A glycine sits in the middle of a helix on this target, a spot with no side chain where a binder can press close. Around it lie greasy residues, with charged ones at the rim. The target is the flagellar secretion chaperone FliS from Lautropia, and the binder is a nanobody, whose three loops (CDR1, CDR2 and CDR3) do most of the touching. Every structure and binding effect here comes from computation; none has been measured.

Target, FliS: MFARMHRPSAAAYHAVEIESAVHHTDPHRLVEMLFDGAVTAVMKAGMALKQGNFAAKGESTSKAIRIIDEGLKASLDPSVGSISTNLGMLYDYMTQTLLQANLHNELEKYEEVERLLKDLRDAWQAIRPQVVKSPLYA
Starting nanobody: QVQLVETGGGLVQPGGSLRLSCTASGFTFNDNVRTWYRQAPGKQRELVAVIFSSIDYSNYTDSVRGRFTISRDNTKNMVYLQMNSLKPEDTAVYYCNVLGSESWGQGTQVTVSS

Structure prediction before any mutation:
């Protein structure tokens, strides 16, 4: 109940034009690196949990949360309205889910966030760098 | 309001080293994600490296990986770029910045020529 009240639907994130939600001053490569870093950290946290390495799990979970909050969420352009707001809420859902996954050792929650991040990264990578900030530089 | 100052550029021979320094101040938002960019003549500005001040995460564009090291001193609010094994292709004006910033400093010129 509570997570659903604060979370955009899965269909909503498919409809979001991620490029339009990201601050135009941040290059595509930087945001791509942020997605890659977050995915890697979530995967490492899930693997550490499977191995019973709870210290490594906690460290990787904290890293993932920081990359999502300080990198991905911070890269959003608040001036573009509901698209940016909805993606920000999805990022908040991810970090809350990771906190719960870490607290309760819930592998399925790590796997959910991993899938969401990979879906967003794949959508981001499919957006051609033809959205170079200005054709005047070409 | 926002101020970015790059220093440490110069003329070096191929294979040489330089260390660039960056100060950043006046931000009204989270400034924990710090970056270096470069712009060669006639080319678009490109990302070189990124570092987080809050966690141990850094990354590099492929052309500089293994040769350049981004680092930070949070007590002095300084970010550095150590550039080793410099190549003529590294010749550019180098700029530091912060994630989401529209402000740029004047940059520091790095010239690698034999």
């Amino acid at each position: 109940m509570f997570a659903r009240m604060h979370r955009p639907s899965a269909a909503a994130y498919h409809a979001v034009e991620i490029e339009s939600a990201v601050h135009h001053t941040d290059p595509h490569r930087l945001v791509e690196m942020l997605f890659d870093g977050a995915v890697t950290a979530v995967m490492k946290a899930g693997m550490a949990l499977k191995q019973g390495n709870f210290a490594a799990k906690g460290e990787s979970t904290s890293k993932a949360i920081r990359i999502i909050d300080e990198g991905l969420k911070a890269s959003l352009d608040p001036s573009v309205g509901s698209i940016s707001t909805n993606l920000g809420m999805l990022y908040d859902y991810m970090t809350q889910t990771l906190l719960q996954a870490n607290l309760h050792n819930e592998l399925e929650k790590y796997e959910e966030v991993e899938r969401l991040l990979k879906d967003l990264r794949d959508a981001w990578q499919a957006i051609r760098p033809q959205v170079v900030k200005s054709p005047l530089y070409a | 309001q926002v101020q970015l100052v790059e220093t440490g550029g110069g003329l070096v021979q191929p294979g040489g080293s330089l260390r660039l320094s960056c100060t950043a101040s006046g931000f009204t938002f989270n400034d924990n994600v710090r970056t270096w960019y470069r712009q060669a003549p006639g080319k678009q500005r490109e990302l070189v490296a990124v570092i987080f001040s809050s966690i141990d995460y850094s990354n590099y564009t492929d052309s500089v990986r293994g040769r350049f090291t981004i680092s930070r001193d949070n007590t002095k609010n300084m970010v550095y770029l150590q550039m080793n094994s410099l190549k003529p292709e590294d010749t550019a004006v180098y700029y530091c910045n912060v994630l989401g910033s529209e402000s740029w400093g004047q940059g520091t010129q790095v010239t690698v020529s034999s």

Numbering simply counts along each chain as shown, not by an antibody scheme. The glycine is the target's Gly71. The starting nanobody covers it with Phe52 from CDR2 and Leu99 from CDR3. Each mutant below is compared with the incumbent, the best design so far, which at first is the starting nanobody.

### Asn59 and Leu99

The first mutant carries p.Asn59Met in CDR2 and p.Leu99Asn in CDR3. In the incumbent, Asn59 rests against the target's Met33, while Leu99 spans Asp26, Leu30, Gly71, Ala74 and Ser75.

Before I put this pair on the order sheet, tell me: does it hurt binding to the target?

Yes, predicted binding suffers, and the incumbent stays. Met59 still meets Met33, but Asn99 makes only glancing contact with its surroundings. Nearby, Tyr57 loses its hydrogen bond to the backbone of Met33, and Asp56 loses its own to Lys63. A polar asparagine probably suits this greasy patch less well than leucine, though the paired change hides its share.

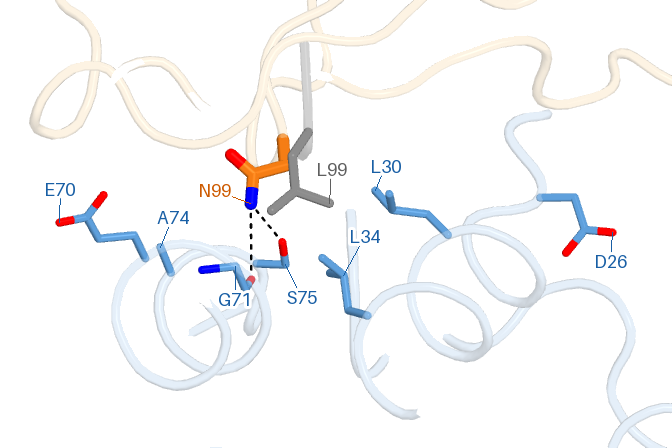
p.Leu99Asn in CDR3, with the old side chain gray, the new one orange and target residues including Leu30, Gly71 and Ala74 in blue. The close-ups each come from a single predicted structure, whose polar contacts are dashed; the discussion ignores those that don't recur across predictions.

### Phe52 and Asp56

Now two CDR2 mutations together: p.Phe52Tyr and p.Asp56Asn. Phe52 packs against the target's Leu34, Ile67, Glu70 and Gly71. Asp56 uses its backbone to hydrogen-bond with Lys63.

Which better describes this mutant: a stronger binder than the incumbent, or a weaker one?

A much weaker one, by prediction, so neither mutation is kept. The model no longer settles on a trustworthy placement, which leaves no new contacts to read. One possible reason is that tyrosine brings a polar hydroxyl to a largely greasy pocket, but the loss of Asp56's negative charge could matter as much.

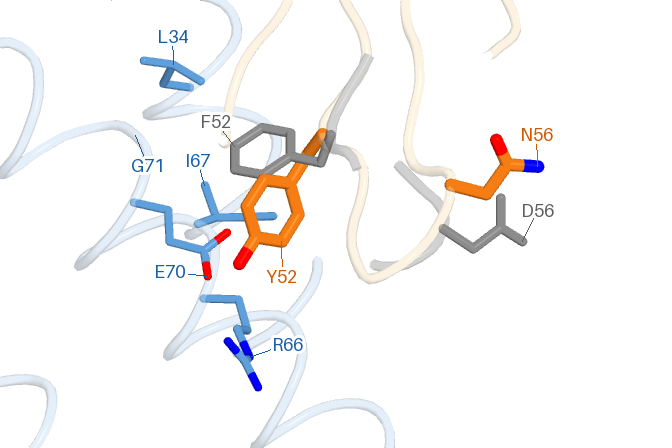
p.Phe52Tyr and p.Asp56Asn laid onto the earlier design's pose, near the target's Leu34, Ile67, Glu70 and Gly71.

### Tyr57 and Leu99

The next mutant combines p.Tyr57Lys in CDR2 with p.Leu99Ile in CDR3. Tyr57 packs on Gly37 and Ile67, and its side chain hydrogen-bonds to the backbone of Met33. Leu99 covers the same patch around Gly71 as before.

Here is a claim: this mutant is a better binder than the incumbent. Agree or disagree?

Disagree; it is predicted to bind far worse, and the incumbent holds. Again the modelled pose is too uncertain to interpret. Lysine swaps an aromatic ring for a flexible positive charge, a likely poor match for Gly37 and Ile67, yet the isoleucine came along too and may share the blame.

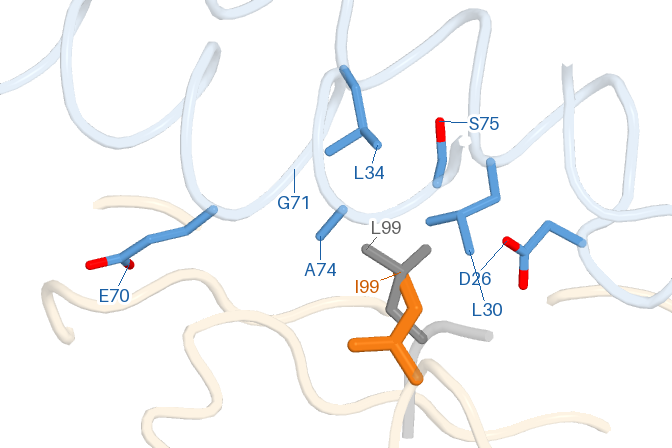
p.Leu99Ile laid onto the earlier design's pose, near the target's Leu30, Gly71, Ala74 and Ser75.

### Tyr57 and Leu99, with phenylalanine

This mutant keeps a ring at position 57: p.Tyr57Phe, again with p.Leu99Ile. What changes at 57 is just the hydroxyl, the group that lets Tyr57 hydrogen-bond to Met33's backbone. Leu99 becomes its branched isomer.

For this mutant, which way does binding to the target move, if it moves at all?

Downward: predicted binding deteriorates sharply, and both mutations are dropped. Phe57 still meets Gly37 but loses Ile67 and the hydrogen bond. Ile99 keeps Leu30, Gly71 and Ser75 but loses Asp26 and Ala74. The whole pose shifts, and Phe52 comes away from Gly71. Phenylalanine cannot replace the lost hydrogen bond, which plausibly contributes, but the two mutations cannot be separated.

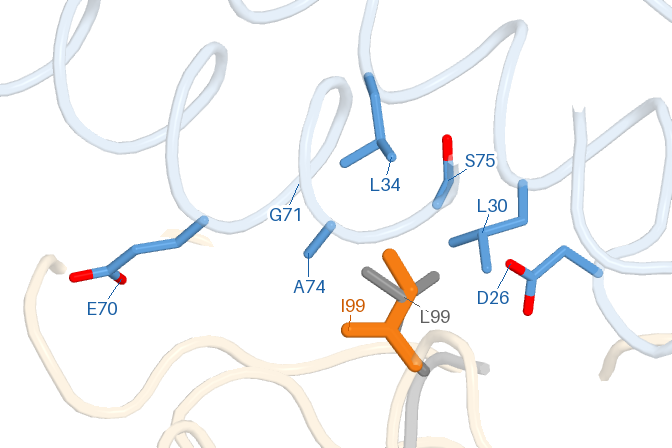
p.Leu99Ile in CDR3, with the target's Asp26, Leu30, Gly71, Ala74 and Ser75.

### Phe52 alone

Here is a single mutation, p.Phe52Leu. It trades the CDR2 ring that lies over Leu34, Ile67, Glu70 and Gly71 for a smaller side chain that is still greasy.

Is p.Phe52Leu an upgrade over the incumbent for binding?

No, it is a predicted downgrade, and Phe52 stays. Leu52 holds on to Ile67 only; Leu34, Glu70 and Gly71 all drop out of its reach. With nothing else changed, the result belongs to this position. Leucine is greasy enough, but it is probably too small, and lacks the flat ring, to cover the same surface.

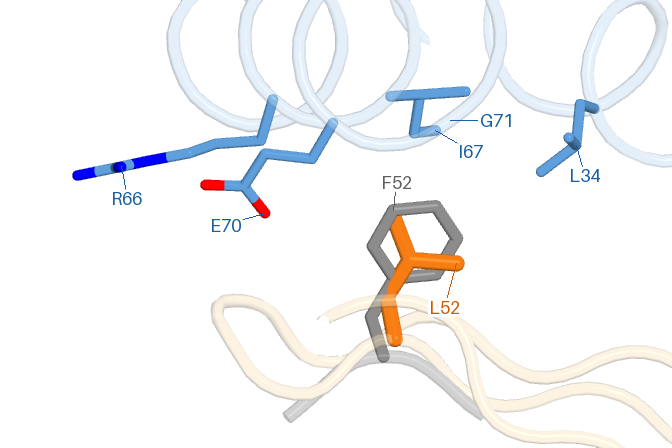
p.Phe52Leu in CDR2, beside the target's Leu34, Ile67, Glu70 and Gly71.

### Phe52 and Gly100

This mutant moves bulk from one loop to another: p.Phe52Gly empties position 52 in CDR2, and p.Gly100Tyr fills position 100 in CDR3. Gly100 normally hydrogen-bonds to the target's Asp26 through its backbone.

Before I put this one on the order sheet, tell me: does it help binding?

No, predicted binding suffers badly, and the incumbent is unchanged. No dependable pose emerges. Glycine has no side chain to fill the space Phe52 occupied, a likely part of the trouble, while the effect of Tyr100 stays tangled up with it.

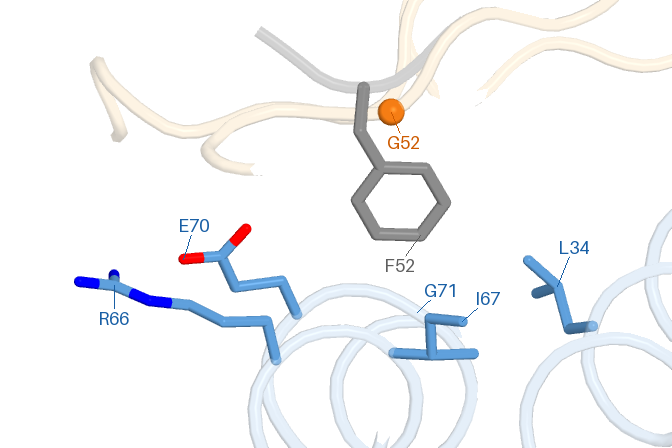
p.Phe52Gly laid onto the earlier design's pose, near the target's Leu34, Ile67, Glu70 and Gly71.

### Ser58 and Glu102

Two edge positions change next: p.Ser58Thr in CDR2 and p.Glu102Gly in CDR3. Ser58 has no steady contact with the target. Glu102 packs on the target's Thr25.

Which describes this mutant better: a stronger binder than the incumbent, or a weaker one?

A far weaker one, according to the prediction, so both mutations are left behind. The model gives no reliable placement for either new residue. Glycine at 102 removes the side chain that met Thr25, which may matter, but such small contacts hardly explain so large a drop.

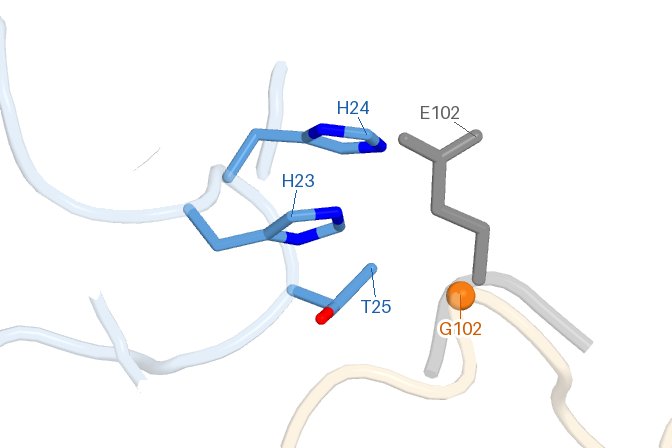
p.Glu102Gly in CDR3, with the target's His23, His24 and Thr25.

### Asp56 alone

The mutation p.Asp56Glu keeps the negative charge in CDR2 and lengthens the side chain. The incumbent's Asp56 reaches the target's Lys63 through a backbone hydrogen bond.

Suppose someone claims that p.Asp56Glu makes a better binder than the incumbent. Agree or disagree?

Disagree; it is predicted to bind worse, and Asp56 remains. Oddly, the backbone hydrogen bond to Lys63 survives, and the binder's Asn30 even gains one to the backbone of Glu70. The contacts do not explain the decline.

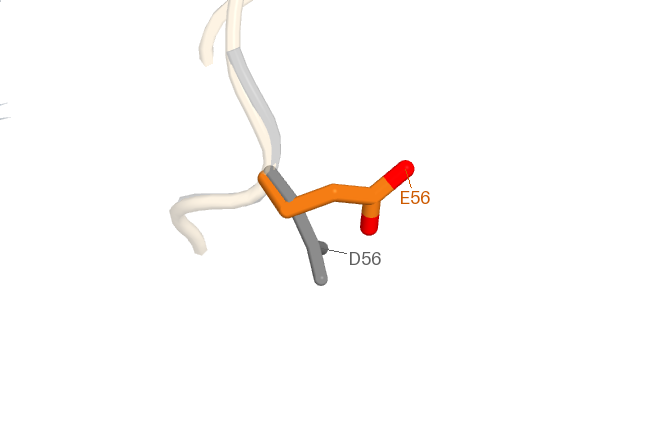
p.Asp56Glu in CDR2, where no target residue lies close enough to be drawn.

### Leu99 and Gly100

Two neighbors in CDR3 change at once: p.Leu99Val and p.Gly100Thr. Leu99 spans the patch from Asp26 to Ser75, and Gly100 makes its backbone hydrogen bond to Asp26.

For this mutant, indicate the direction of any change in binding to the target.

Downward: binding is predicted to deteriorate, and the incumbent stands. Val99 keeps only Leu30 and Ser75. Thr100 now packs on Ala74 but loses the hydrogen bond to Asp26, and Phe52 no longer meets Gly71. Valine is smaller than leucine and likely covers less of the patch, though Thr100 may be equally responsible.

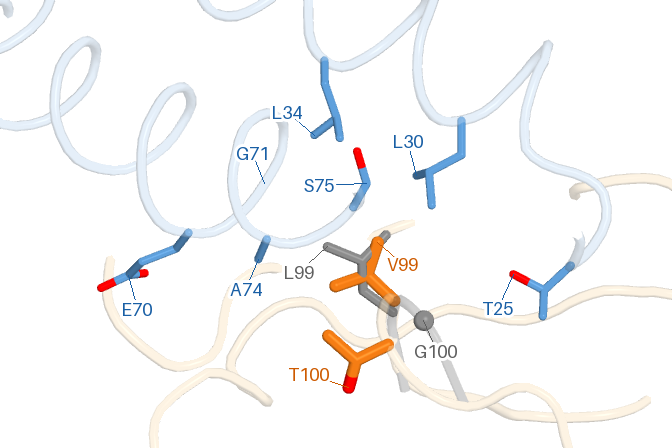
p.Leu99Val and p.Gly100Thr in CDR3, with the target's Leu30, Gly71, Ala74 and Ser75.

### Glu102 alone

At the CDR3 edge, p.Glu102Arg reverses a charge. Glu102 packs on the target's Thr25, with the acidic Asp26 next in sequence.

Is p.Glu102Arg an upgrade over the incumbent for binding?

Yes, it is a predicted upgrade, and the mutant becomes the new incumbent. Arg102 still packs on Thr25, so the contact list is unchanged. A positive charge probably sits more comfortably near Asp26 than a negative one, though no direct contact between them appears.

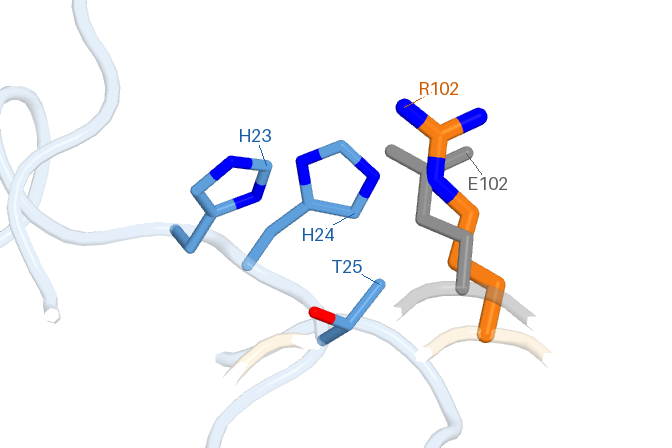
p.Glu102Arg in CDR3, with the target's His23, His24 and Thr25.

### Val33 and Gly100

With Arg102 in place, the next mutant adds p.Val33Ser in CDR1 and p.Gly100Asp in CDR3. Val33 only grazes Glu70 and Gly71. Gly100 still hydrogen-bonds to Asp26 through its backbone.

Before this pair goes on the order sheet, say whether it hurts binding to the target.

Yes, predicted binding falls steeply, and the Arg102 design remains the incumbent. The model finds no pose worth trusting. Asp100 would put a negative charge near the target's own Asp26, a plausible source of repulsion, but the serine's effect is not isolated.

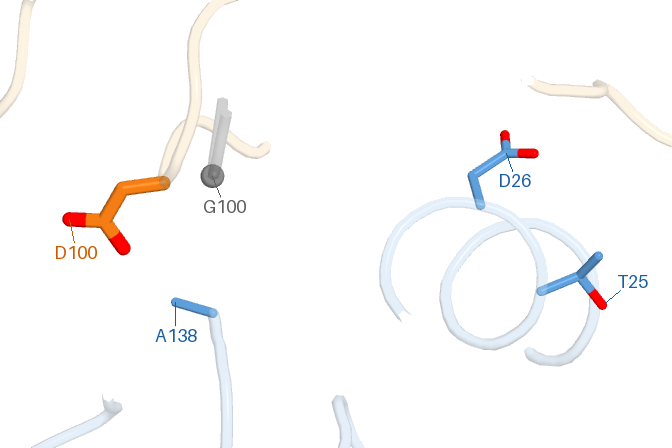
p.Gly100Asp in CDR3, with the target's Thr25, Asp26 and Ala138.

### Asp31 and Ile55

This mutant joins p.Asp31Arg in CDR1 with p.Ile55Val in CDR2. Asp31 has no steady contact with the target. Ile55 packs on Lys63, Arg66 and Ile67.

Which is this mutant: a stronger binder than the incumbent, or a weaker one?

A stronger one, the prediction says, so both mutations join Arg102 in the new incumbent. Arg31 still touches nothing steadily, and Val55 keeps Lys63 and Arg66 but gives up Ile67. Meanwhile the neighboring Asn32 gains a hydrogen bond to Glu70. Replacing a negative charge with a positive one near acidic Glu70 may help, but the valine's share is unknown.

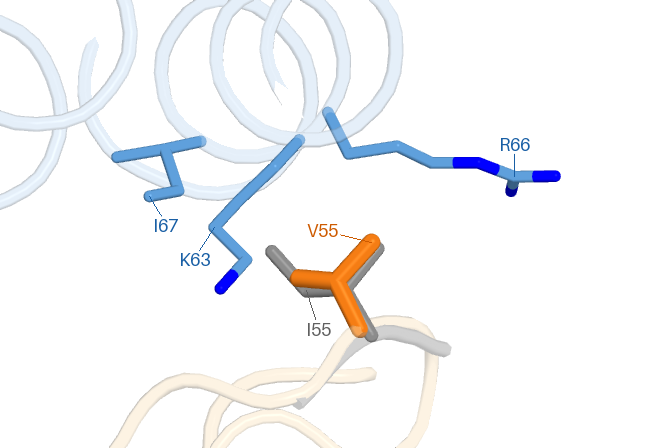
p.Ile55Val in CDR2, with the target's Lys63, Arg66 and Ile67.

### Val33 and Val55

Starting from that design, p.Val33Tyr enlarges a CDR1 residue that merely skims Leu34, Glu70 and Gly71, and p.Val55Leu changes the CDR2 residue packed on Lys63 and Arg66.

Does this mutant bind better than the incumbent? Agree or disagree?

Disagree; it is predicted to bind far worse, and both valines stay. The pose cannot be modelled with confidence. Tyrosine is much bulkier than valine and may crowd the space beside Gly71, though the leucine could also contribute.

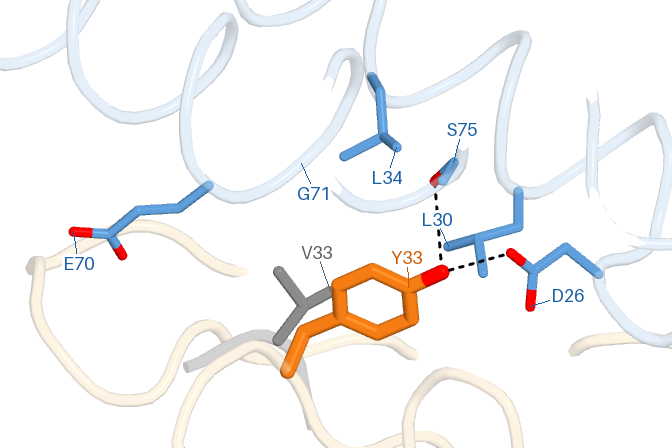
p.Val33Tyr in CDR1, with the target's Leu34, Glu70 and Gly71.

### Asp56, with an aromatic

The single mutation p.Asp56Tyr replaces a small acid in CDR2 with a large ring. The backbone of Asp56 holds the hydrogen bond to Lys63.

Which way does predicted binding go: up, down or nowhere?

Downward, and by a large margin, so Asp56 is kept. The backbone hydrogen bond to Lys63 persists, so it cannot account for the loss. Giving up a negative charge near a lysine may be part of the answer; the contacts themselves are silent.

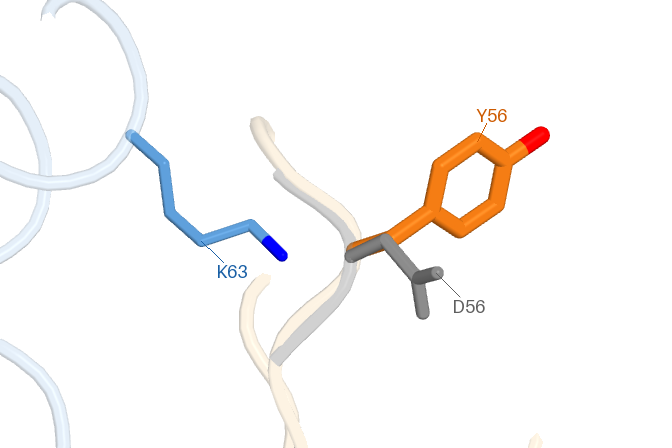
p.Asp56Tyr in CDR2, with the target's Lys63.

### Asn59 alone

Another ring arrives in CDR2 with p.Asn59Tyr. Asn59 packs on the target's Met33.

Is p.Asn59Tyr an upgrade over the incumbent for binding?

No, it is a steep predicted downgrade, and Asn59 stays. Tyr59 still packs on Met33, but across the interface Leu99 loses Asp26. The binder's Arg65 also moves away from the like-charged Arg29, which ought to be harmless. Tyrosine's extra bulk probably disturbs the fit around it.

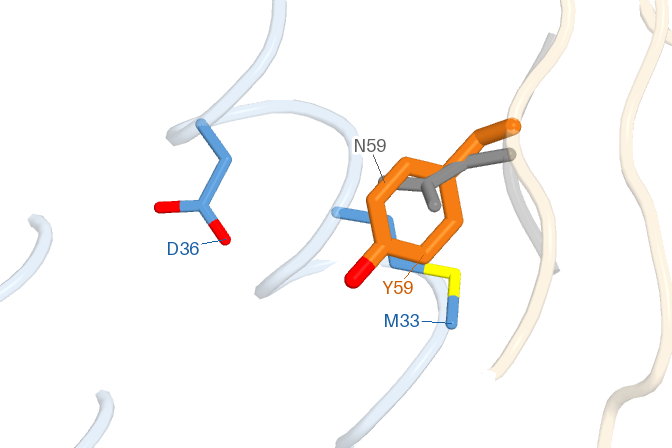
p.Asn59Tyr in CDR2, with the target's Met33 and Asp36.

### Asn32 and Val55

The last mutant pairs p.Asn32Leu in CDR1 with p.Val55Ile in CDR2, the latter restoring the starting residue. Asn32 packs on and hydrogen-bonds to Glu70, while Val55 packs on Lys63 and Arg66.

Before I put this pair on the order sheet, tell me: does it improve binding?

No, predicted binding suffers, and the incumbent survives. Ile55 regains Ile67, but Leu32 has no steady contact at all. Leucine's side chain cannot hydrogen-bond to Glu70, a likely cost, although the isoleucine's effect is not separated from it.

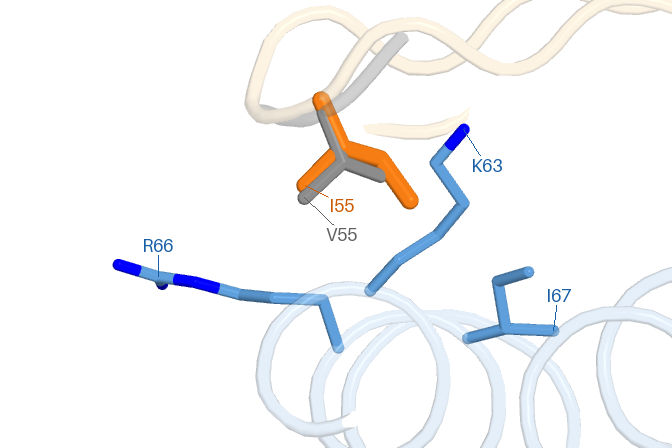
p.Val55Ile in CDR2, with the target's Lys63, Arg66 and Ile67.

### The design that remains

The overall best is the starting nanobody with p.Glu102Arg, p.Asp31Arg and p.Ile55Val. It is predicted to bind far better than the start, in a confidently modelled pose.

Final nanobody: QVQLVETGGGLVQPGGSLRLSCTASGFTFNRNVRTWYRQAPGKQRELVAVIFSSVDYSNYTDSVRGRFTISRDNTKNMVYLQMNSLKPEDTAVYYCNVLGSRSWGQGTQVTVSS

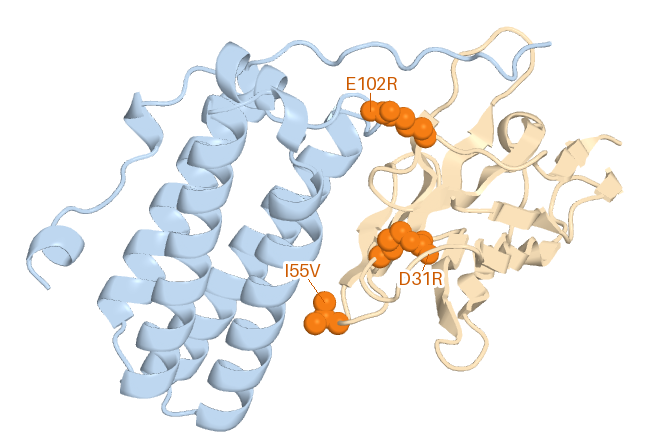
The whole final complex, with the target pale blue, the binder pale orange and the side chains that differ from the start shown as orange spheres.

### What this target wants from a binder

The predictions favor a large, greasy aromatic at 52 to cover Leu34, Ile67 and Gly71. Leucine alone falls short there, and tyrosine and glycine fare worse still in paired mutants. At 99, leucine beats every mutant carrying asparagine, isoleucine or valine, though none was tried alone.

Tyrosine at 57 offers both a ring and a hydrogen bond to Met33's backbone; its replacements always came with Ile99, so that lesson is tentative. Position 56 favors aspartate over glutamate or tyrosine, for reasons the contacts leave open. Position 59 favors compact asparagine, with tyrosine clearly too much.

At the rim, charge deserves attention. Arginine at 102, near Asp26, is the clearest single gain. Arginine at 31 and valine at 55 are favored as a pair, and polar asparagine at 32 suits Glu70. Avoid bulk or negative charge at Gly100 and changes at Val33, with the caution that these were tested only in company.